User: The target is the bacterial UPF0102 protein A3F13_00320: MSVDLEKNTVVIGNLAEEDACQFLKKQGLIFVEKNFTVYDQNGKKNGEIDLIMRDGDYHVFIEVKTRSNPNYGNSLEMISKQKIARIIRTATRFLQHGDLLDNTYCRFDVIGISQSLEKPNTQTITWIKDAFQVQY
The starting antibody Fv is: VH: QVQLVQSGAEVKKPGASVKVSCKASGYTFINSYINWVRQAPRQGLEWMGMIRVEDGDTRYAQKFKDRVTMTRDTSTSTVYMELSSLRSEDTAVYYCARSSAQILFLMLSYWGQGTLVTVSS VL: DIVMTQTPLSLSVTPGQPASISCRSSESIEDSQGLILLYWYLHKPGQPPQLLIYLAEDLESGVPDRFSGSGSGTDFTLKISRVEAEDVGVYYCMQGLQIPPTFGGGTKVEIK

Folding the sequences together gives this model.
Amino acid sequence: MSVDLEKNTVVIGNLAEEDACQFLKKQGLIFVEKNFTVYDQNGKKNGEIDLIMRDGDYHVFIEVKTRSNPNYGNSLEMISKQKIARIIRTATRFLQHGDLLDNTYCRFDVIGISQSLEKPNTQTITWIKDAFQVQY
Amino acid sequence: QVQLVQSGAEVKKPGASVKVSCKASGYTFINSYINWVRQAPRQGLEWMGMIRVEDGDTRYAQKFKDRVTMTRDTSTSTVYMELSSLRSEDTAVYYCARSSAQILFLMLSYWGQGTLVTVSS
Amino acid sequence: DIVMTQTPLSLSVTPGQPASISCRSSESIEDSQGLILLYWYLHKPGQPPQLLIYLAEDLESGVPDRFSGSGSGTDFTLKISRVEAEDVGVYYCMQGLQIPPTFGGGTKVEIK
């Protein structure tokens, strides 16, 4: 096969994040920020939130997941413990930085995007509101 | 400019009660807890309990649950901790401390100045 | 209750030198989501305690980057890369996994 069927994982991820953002805007959410990133003391990336939106009084922290084949794997089932911890740590930094920690509600959502290899431009978008919560 | 300002020092006899206030300013009480932590002379820090400001729901350390009552008045942004049946070992500095009810609810991000309660005969 | 054990009980440090404080928990303080619920506070003379580090390694806003936290499982460390006069006080670790949250016994840091 001489056609380059593989897209760069970064490029595919960026397109999916933009598609998720546009979908959520159509649902009435307001864009705040994307790819909010925190770094450790050595300058190493220590966490990232794919998309931050507002839904009324909520700041919504959104993980965008993609698969190129909708029949492959469990793209929407689980976020690893490590990923959840990094998302919560990063969200805490965002809320502290914006002086929001005690002044907003927050929740954590997942957007799953599956694409068909048989029909280009066909997507399935799944939105899981409140996909995980900070435990008490 | 978040502040927690506590009521002044108290001297009490054994068997009495004490009620310490903690007034918050510079933020809103939407989903916050106020925690109470004490420090006896030359001792470490000891958590006593917490109250969720929104609805007044409380959690007490087992050691104190029969003697401590925490309440709040949202119209004045003030919480109260009352400790009854005081003993000499209750002599301590009592701190109120704020945590978020949204994320990391035991992260004590801001502390009051402390209130010395002395219990002596 | 989870017991938090700090060592040393005190440090006397020449200004500009590093300091290291150890905290050990009697059981894991990792929650079901993978967060390490370990906090560090500084109690300076004449001031209320202040939060320095949350989630074992994350600095609170306004805390200088000469402070760092690390650790996993039951063993945690606070480091000060260069101790300054304003760093004098008693340092406490705290676990926030279980109610009641519990503090270590404290480590007093002084300048010699």
């Amino acid at each position: 096969m001489s056609v380059d069927l593989e897209k760069n994982t970064v490029v595919i991820g960026n397109l999916a994040e933009e598609d998720a953002c546009q979908f959520l805007k159509k649902q009435g959410l307001i864009f705040v920020e994307k790819n909010f990133t925190v770094y450790d003391q050595n300058g190493k990336k220590n966490g990232e939130i794919d998309l931050i939106m507002r839904d009324g009084d909520y700041h919504v922290f959104i993980e965008v997941k993609t698969r190129s084949n909708p029949n492959y794997g469990n793209s929407l089932e689980m976020i690893s413990k490590q990923k959840i911890a990094r998302i919560i740590r990063t969200a805490t930094r965002f809320l502290q930085h914006g002086d929001l920690l005690d002044n907003t509600y927050c929740r954590f959502d997942v957007i799953g995007i599956s694409q068909s290899l048989e029909k280009p431009n066909t997507q399935t978008i799944t939105w899981i509101k409140d996909a995980f919560q900070v435990q008490y | 400019q978040v502040q927690l300002v506590q009521s002044g020092a108290e001297v009490k006899k054994p068997g009495a009660s004490v009620k310490v206030s903690c007034k918050a300013s510079g933020y809103t009480f939407i989903n916050s807890y106020i925690n109470w932590v004490r420090q006896a002379p030359r001792q470490g820090l000891e958590w006593m309990g917490m109250i969720r400001v929104e609805d007044g729901d409380t959690r007490y350390a087992q050691k104190f649950k029969d003697r401590v009552t925490m309440t709040r008045d949202t119209s004045t942004s003030t919480v109260y901790m009352e400790l009854s049946s005081l003993r000499s070992e209750d002599t301590a500095v009592y701190y109120c401390a704020r945590s978020s009810a949204q994320i990391l609810f035991l992260m004590l991000s801001y502390w009051g100045q402390g209130t010395l309660v002395t219990v002596s005969s | 209750d989870i017991v938090m054990t700090q060592t040393p009980l005190s440090l006397s440090v020449t200004p500009g030198q590093p300091a290291s404080i150890s905290c050990r928990s009697s059981e894991s303080i990792e929650d079901s989501q993978g967060l390490i619920l370990l906090y560090w506070y500084l109690h300076k003379p004449g001031q209320p305690p202040q939060l320095l580090i949350y989630l074992a390694e994350d600095l609170e806003s306004g805390v200088p980057d000469r402070f760092s936290g690390s650790g996993s499982g039951t063993d945690f460390t606070l480091k000060i890369s260069r101790v300054e006069a304003e760093d004098v006080g008693v340092y406490y670790c705290m676990q926030g996994l279980q109610i009641p949250p519990t503090f270590g016994g404290g480590t007093k840091v002084e300048i010699k």
How does it sit?

Advisor: All structures and outcomes here are computed, with each effect inferred by comparing predicted interfaces, not measured. H: and L: mark the antibody's heavy and light chains, each numbered sequentially; unprefixed residues are the target's.

The light chain lies along the target's helix, from I84 to Q96. CDR-H3 reaches I88 and T92 on that helix, plus V134 and Y136 in the tail, while CDR-H1 meets the loop around D102.

User: H:M107 in CDR-H3 grazes L101. How does H:M107W look for binding?

Advisor: Very poor; predicted binding deteriorates sharply, and the start remains the running best. No reliable pose emerges, though tryptophan may simply be too bulky here.

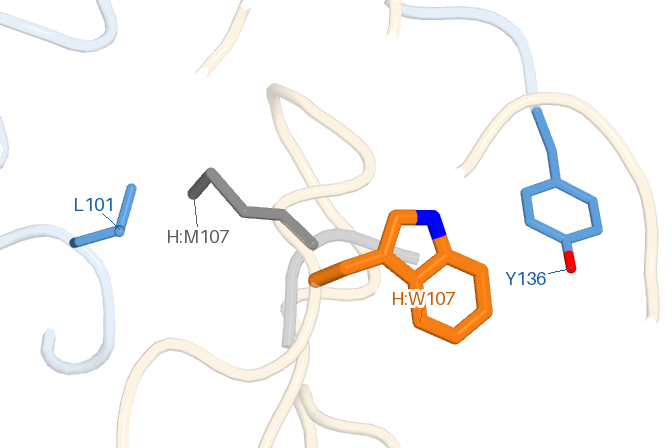
H:M107W, with the old side chain gray, the new one orange, and target residues L101 and Y136 blue. Each close-up shows one of several predicted models, with close polar atoms joined by dashes; some don't hold up in repeat predictions, and the text doesn't count them.

User: Framework residue L:Y54 rests against T92 and Q96, hydrogen-bonding to the latter. Would L:Y54T hold the target more firmly?

Advisor: No, less firmly in the prediction, so tyrosine stays. The candidate's placement is uncertain, but threonine is probably too short to span those helix residues.

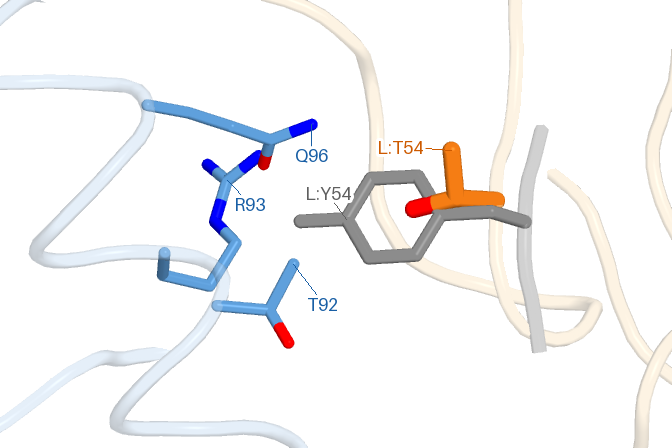
L:Y54T beside target residues T92, R93 and Q96.

User: In CDR-H1, H:Y27 contacts D102 and H:T28 hydrogen-bonds to N103. Does H:Y27F+H:T28Y improve recognition?

Advisor: No, predicted recognition worsens greatly, and both are dropped. Replacing a small hydrogen-bonding residue with a ring could crowd the loop, but there is no trustworthy pose, and neither mutation is isolated.

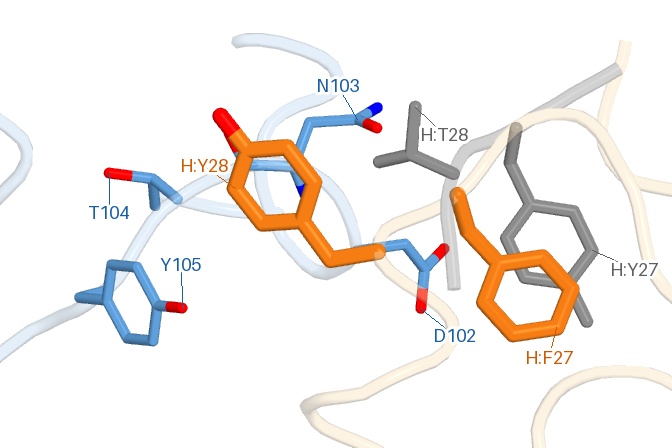
H:Y27F+H:T28Y beside target residues D102 to Y105.

User: H:F105 in CDR-H3 lies against Y136, and L:E60 in CDR-L2 hydrogen-bonds to Q96. Is H:F105R+L:E60T deleterious to binding?

Advisor: No; it is predicted to be advantageous and becomes the running best. Arginine still meets Y136, while threonine only brushes Q96. L:D31 and L:L37 now also contact Y136, and H:M107 settles against L101. A cation may suit the tyrosine ring, though either mutation could be responsible.

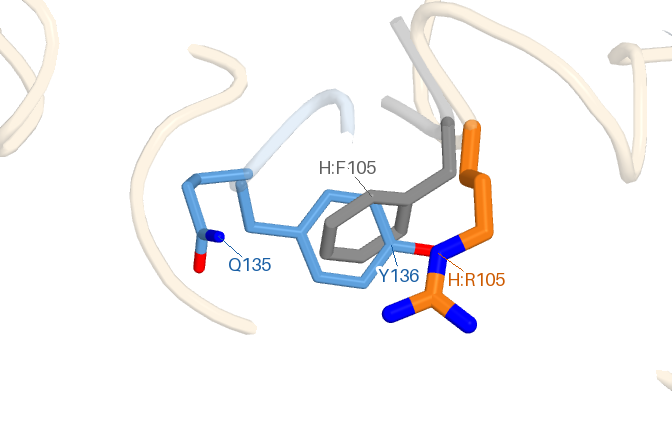
H:F105R beside target residues Q135 and Y136.

User: With L:T60 just brushing Q96, how does L:T60F look?

Advisor: Promising: modelled binding improves, and it is carried forward. The ring lies against Q96, and L:S61 gains a backbone hydrogen bond there, although L:D31 leaves Y136. A broad side chain probably covers this end of the helix better.

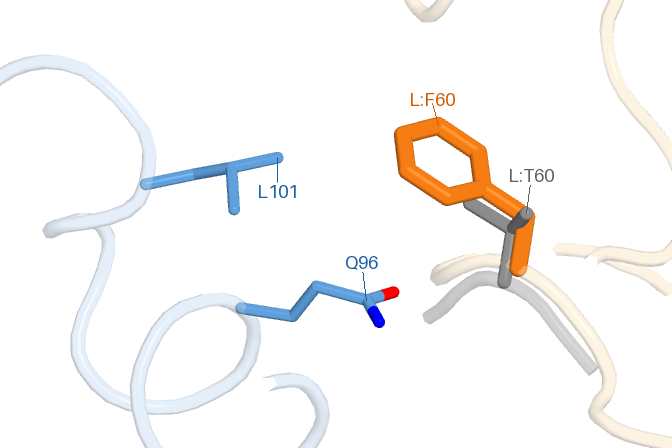
L:T60F beside target residues Q96 and L101.

User: H:N31 in CDR-H1 now skims D102, N103, T104 and Y105. Would H:N31L give a firmer hold?

Advisor: Yes, a firmer one is predicted, making this the running best. Leucine nestles against that whole stretch, and H:T28 gains a backbone-to-backbone hydrogen bond with D102. A nonpolar side chain seems to seat the loop more snugly.

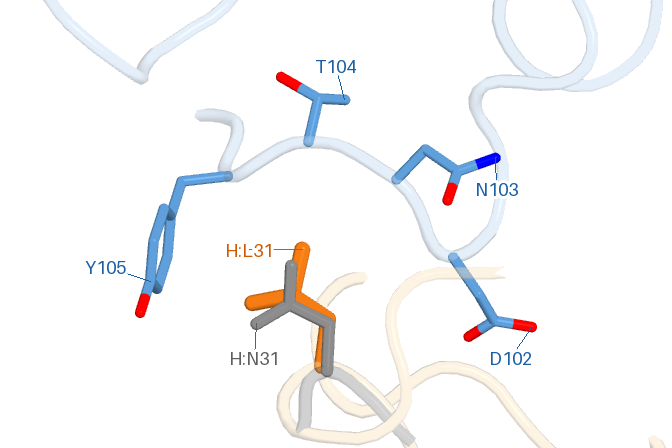
H:N31L beside target residues D102 to Y105.

User: H:L31 covers that stretch, while H:I103 in CDR-H3 contacts I88, T92, L95 and V134. Does H:L31N+H:I103T improve recognition?

Advisor: No, computed recognition is far worse, so neither is kept. Asparagine retains close contact only with Y105, threonine hardly reaches its neighbours, and L:D65 loses a backbone hydrogen bond to Q41. Undoing the leucine likely costs something, and threonine may underfill a hydrophobic pocket.

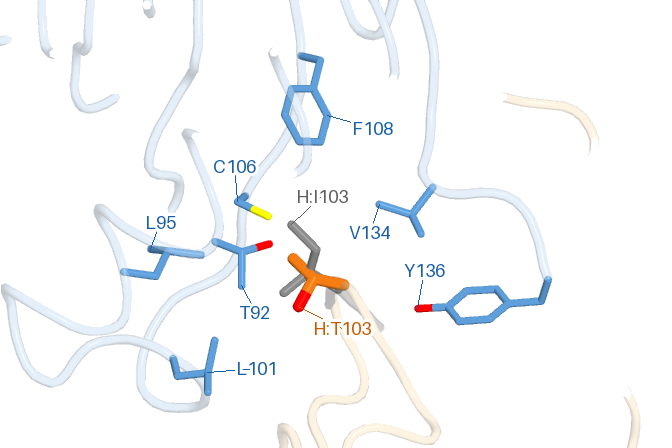
H:I103T among target residues including T92, L95 and V134.

User: H:I103 occupies that pocket, and L:S61 in CDR-L2 has its backbone bond to Q96. Is H:I103Q+L:S61Q deleterious?

Advisor: Yes, it is predicted to be, and the running best stands. H:Q103 meets L95 and C106 but gives up I88, T92 and V134. L:Q61 keeps the bond and adds packing against Q96. A polar amide in the pocket is the likelier cause, though the pairing leaves that open.

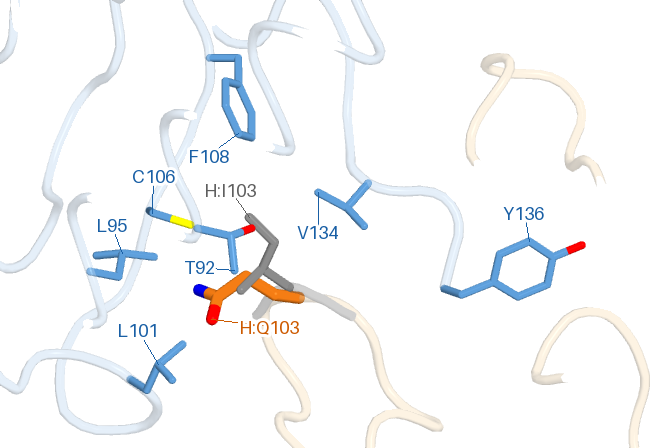
H:I103Q among target residues including L95, C106 and V134.

User: In CDR-L2, L:D58 forms a salt bridge with R89, and L:L59 touches Q41. How does L:D58W+L:L59H look?

Advisor: Poor; predicted binding deteriorates, and both are discarded. Tryptophan lies against N46 and R93, and histidine makes a backbone hydrogen bond to R93. These apparently cannot make up for losing the salt bridge and the framework's bonds to Q41.

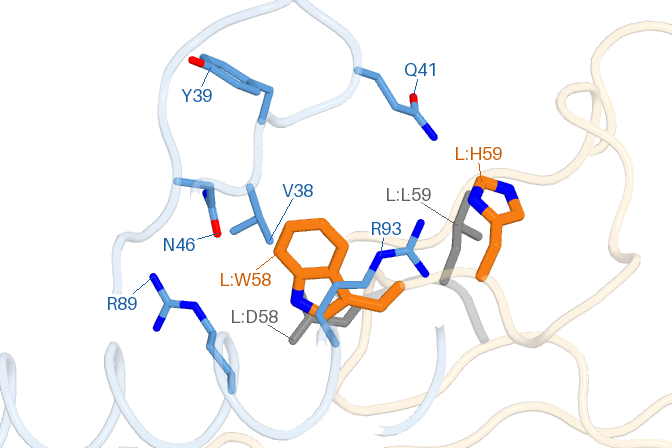
L:D58W+L:L59H near target residues Q41, N46, R89 and R93.

User: H:Q102 in CDR-H3 leans on Y105. Would H:Q102W hold on more firmly?

Advisor: No, a weaker hold is expected, so glutamine stays. Tryptophan still meets Y105, and L:F60 reaches L101, but the H:T28 backbone bond to D102 and some Q41 contacts disappear. The larger ring may nudge the antibody out of position.

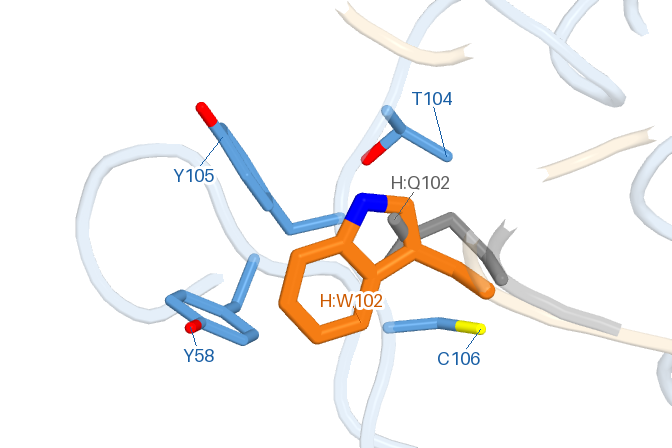
H:Q102W beside target residues T104, Y105 and C106.

User: L:S32 in CDR-L1 hydrogen-bonds to Q135. Does L:S32D improve recognition?

Advisor: No; predicted recognition is essentially unaffected, and serine is retained. Aspartate loses the bond and only grazes K81, suggesting that this bond contributes little.

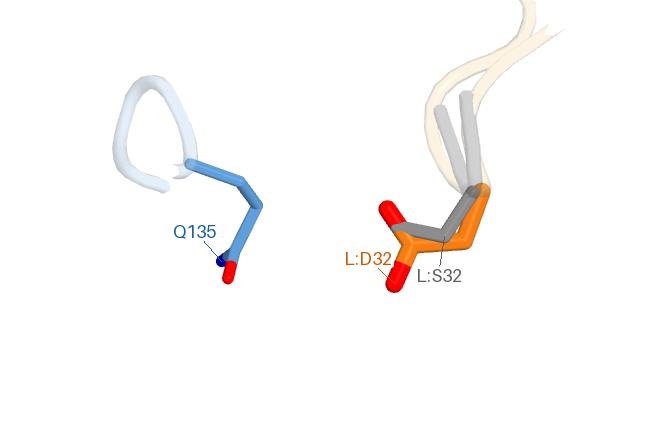
L:S32D beside target residue Q135.

User: H:R98 in CDR-H3 forms a salt bridge with D102, and L:Y54 spans T92 and Q96. Is H:R98Y+L:Y54R deleterious?

Advisor: Yes, severely so in the prediction, and neither is adopted. No dependable pose shows why. Plausibly, the pair removes a favorable charge pairing while bringing positive charge close to R93.

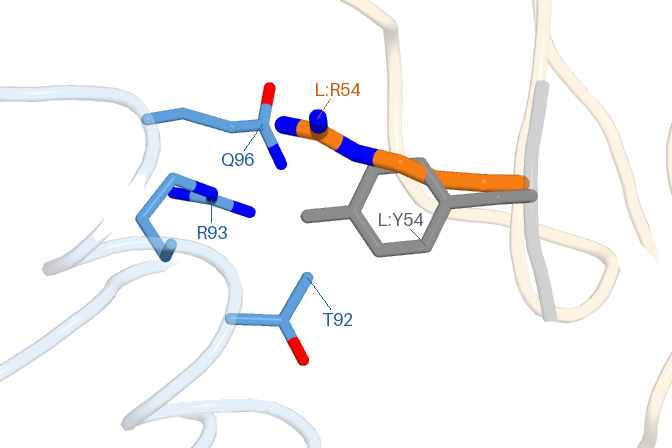
L:Y54R laid onto the earlier design's pose, beside target residues T92, R93 and Q96.

User: L:F60 rests on Q96. How does L:F60Y look?

Advisor: Unremarkable, with computed binding about unchanged, so phenylalanine stays. Tyrosine covers Q96 too, which suggests that the ring matters and the hydroxyl adds little.

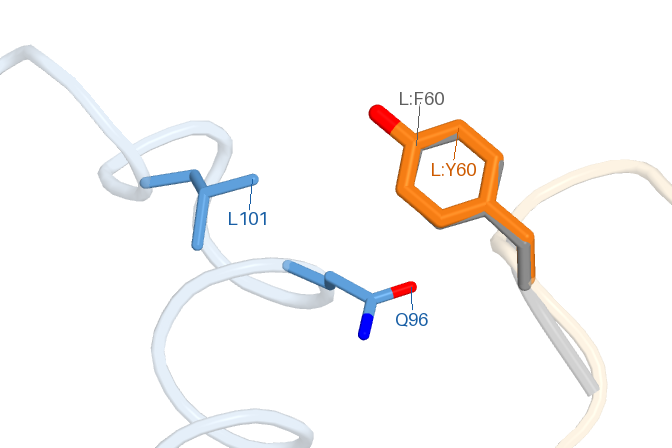
L:F60Y beside target residues Q96 and L101.

User: H:L104 in CDR-H3 touches T92, and its backbone hydrogen-bonds to that of Y136. Would H:L104K give a firmer hold?

Advisor: No, the modelled hold is weaker, and lysine is not kept. It contacts V134 and bonds to the Q135 backbone instead, while H:I103 loses I88. The charged side chain seems a poor match for the helix face.

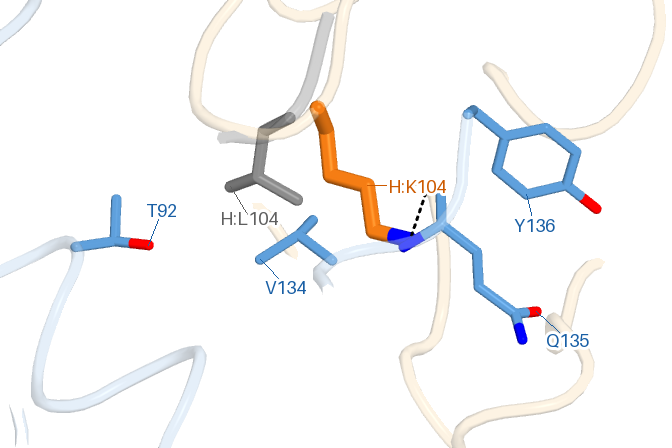
H:L104K beside target residues T92, V134, Q135 and Y136.

User: H:S99 in CDR-H3 scarcely reaches D102, and L:L35 in CDR-L1 sits against A85 and I88. Does H:S99T+L:L35D improve recognition?

Advisor: No, predicted recognition falls steeply, leaving the running best unchanged. A carboxylate against nonpolar A85 and I88 would be costly, but the pose is unresolved and H:S99T may contribute.

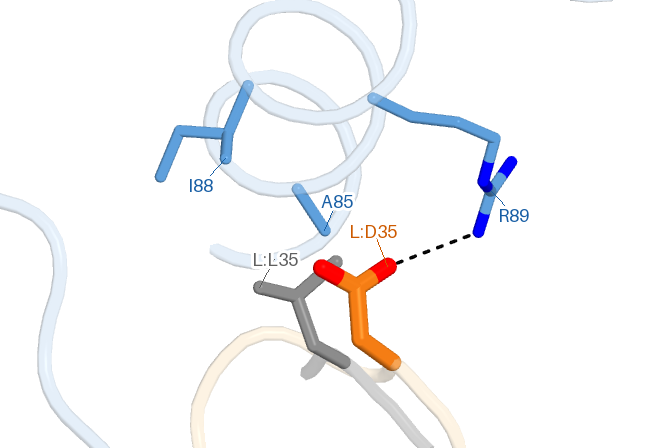
L:L35D beside target residues A85, I88 and R89.

User: H:L104 still meets T92 and Y136, and L:S61 bonds to Q96. Is H:L104V+L:S61L deleterious?

Advisor: No; it is computed to be advantageous and becomes the running best. Valine keeps T92 without the Y136 bond, while leucine keeps the backbone bond to Q96 and adds packing there. L:L35 and L:E57 also close against R89. A snugger fit along the helix may explain this, but neither mutation can be credited alone.

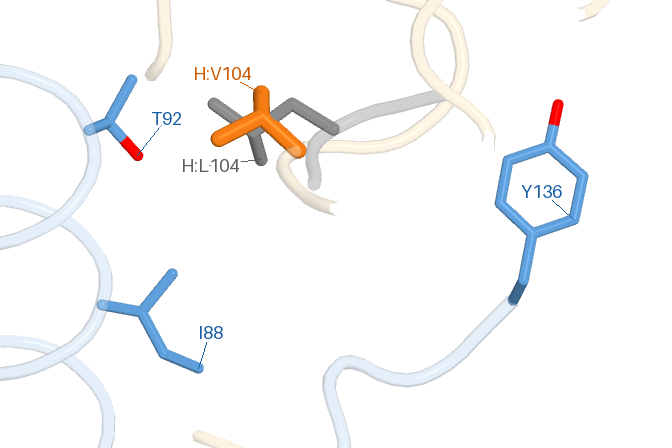
H:L104V beside target residues I88, T92 and Y136.

User: L:L61 now both touches and bonds to Q96. How does L:L61F look?

Advisor: Unremarkable; predicted binding is about the same, so leucine remains. Phenylalanine preserves those contacts and reaches H97, apparently without further benefit.

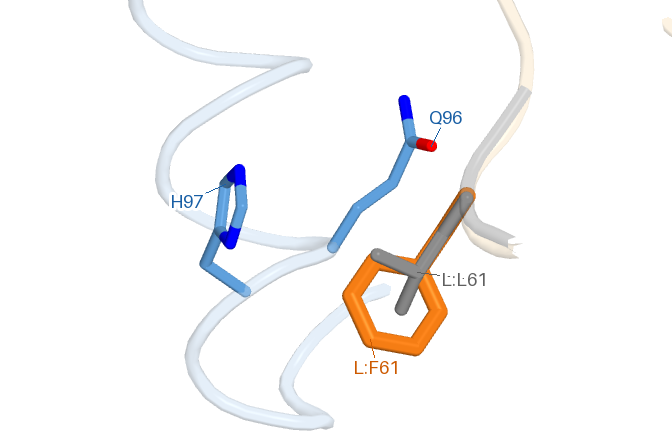
L:L61F beside target residues Q96 and H97.

User: Which candidate ranks highest overall?

Advisor: The one carrying H:N31L+H:L104V+H:F105R+L:E60F+L:S61L relative to the start. Its predicted binding is far better, and its interface is modelled with confidence.

Its sequence is: VH: QVQLVQSGAEVKKPGASVKVSCKASGYTFILSYINWVRQAPRQGLEWMGMIRVEDGDTRYAQKFKDRVTMTRDTSTSTVYMELSSLRSEDTAVYYCARSSAQIVRLMLSYWGQGTLVTVSS VL: DIVMTQTPLSLSVTPGQPASISCRSSESIEDSQGLILLYWYLHKPGQPPQLLIYLAEDLFLGVPDRFSGSGSGTDFTLKISRVEAEDVGVYYCMQGLQIPPTFGGGTKVEIK

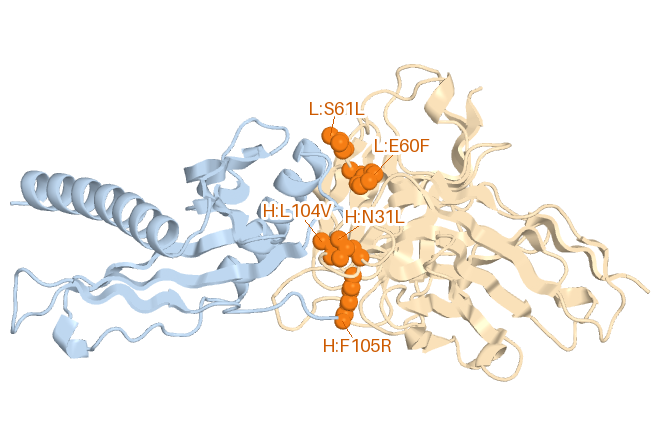
The whole final complex, with the target pale blue, the binder pale orange, and side chains that differ from the start as orange spheres.

User: What does this target want from a binder?

Advisor: Along the helix, the predictions favor aliphatic side chains at H:103, H:104 and L:35, covering the face around I88 and T92. Around Q96 they favor tyrosine at L:54 and an aromatic ring at L:60, with leucine or phenylalanine serving about equally at L:61. Against D102 to Y105, they prefer leucine to asparagine at H:31, and glutamine to tryptophan at H:102.

The best candidate also pairs H:R98 with D102, H:T28 with N103, H:R105 with Y136, and acidic L:E57 and L:D58 with R89, though no candidate isolates these contributions.

The predictions argue against polar or charged groups on the hydrophobic helix face, tryptophan at H:107, and replacing L:Y54 with threonine. Less certainly, since the evidence comes from paired mutations, they disfavor trading the salt bridges or H:T28 for bulky rings.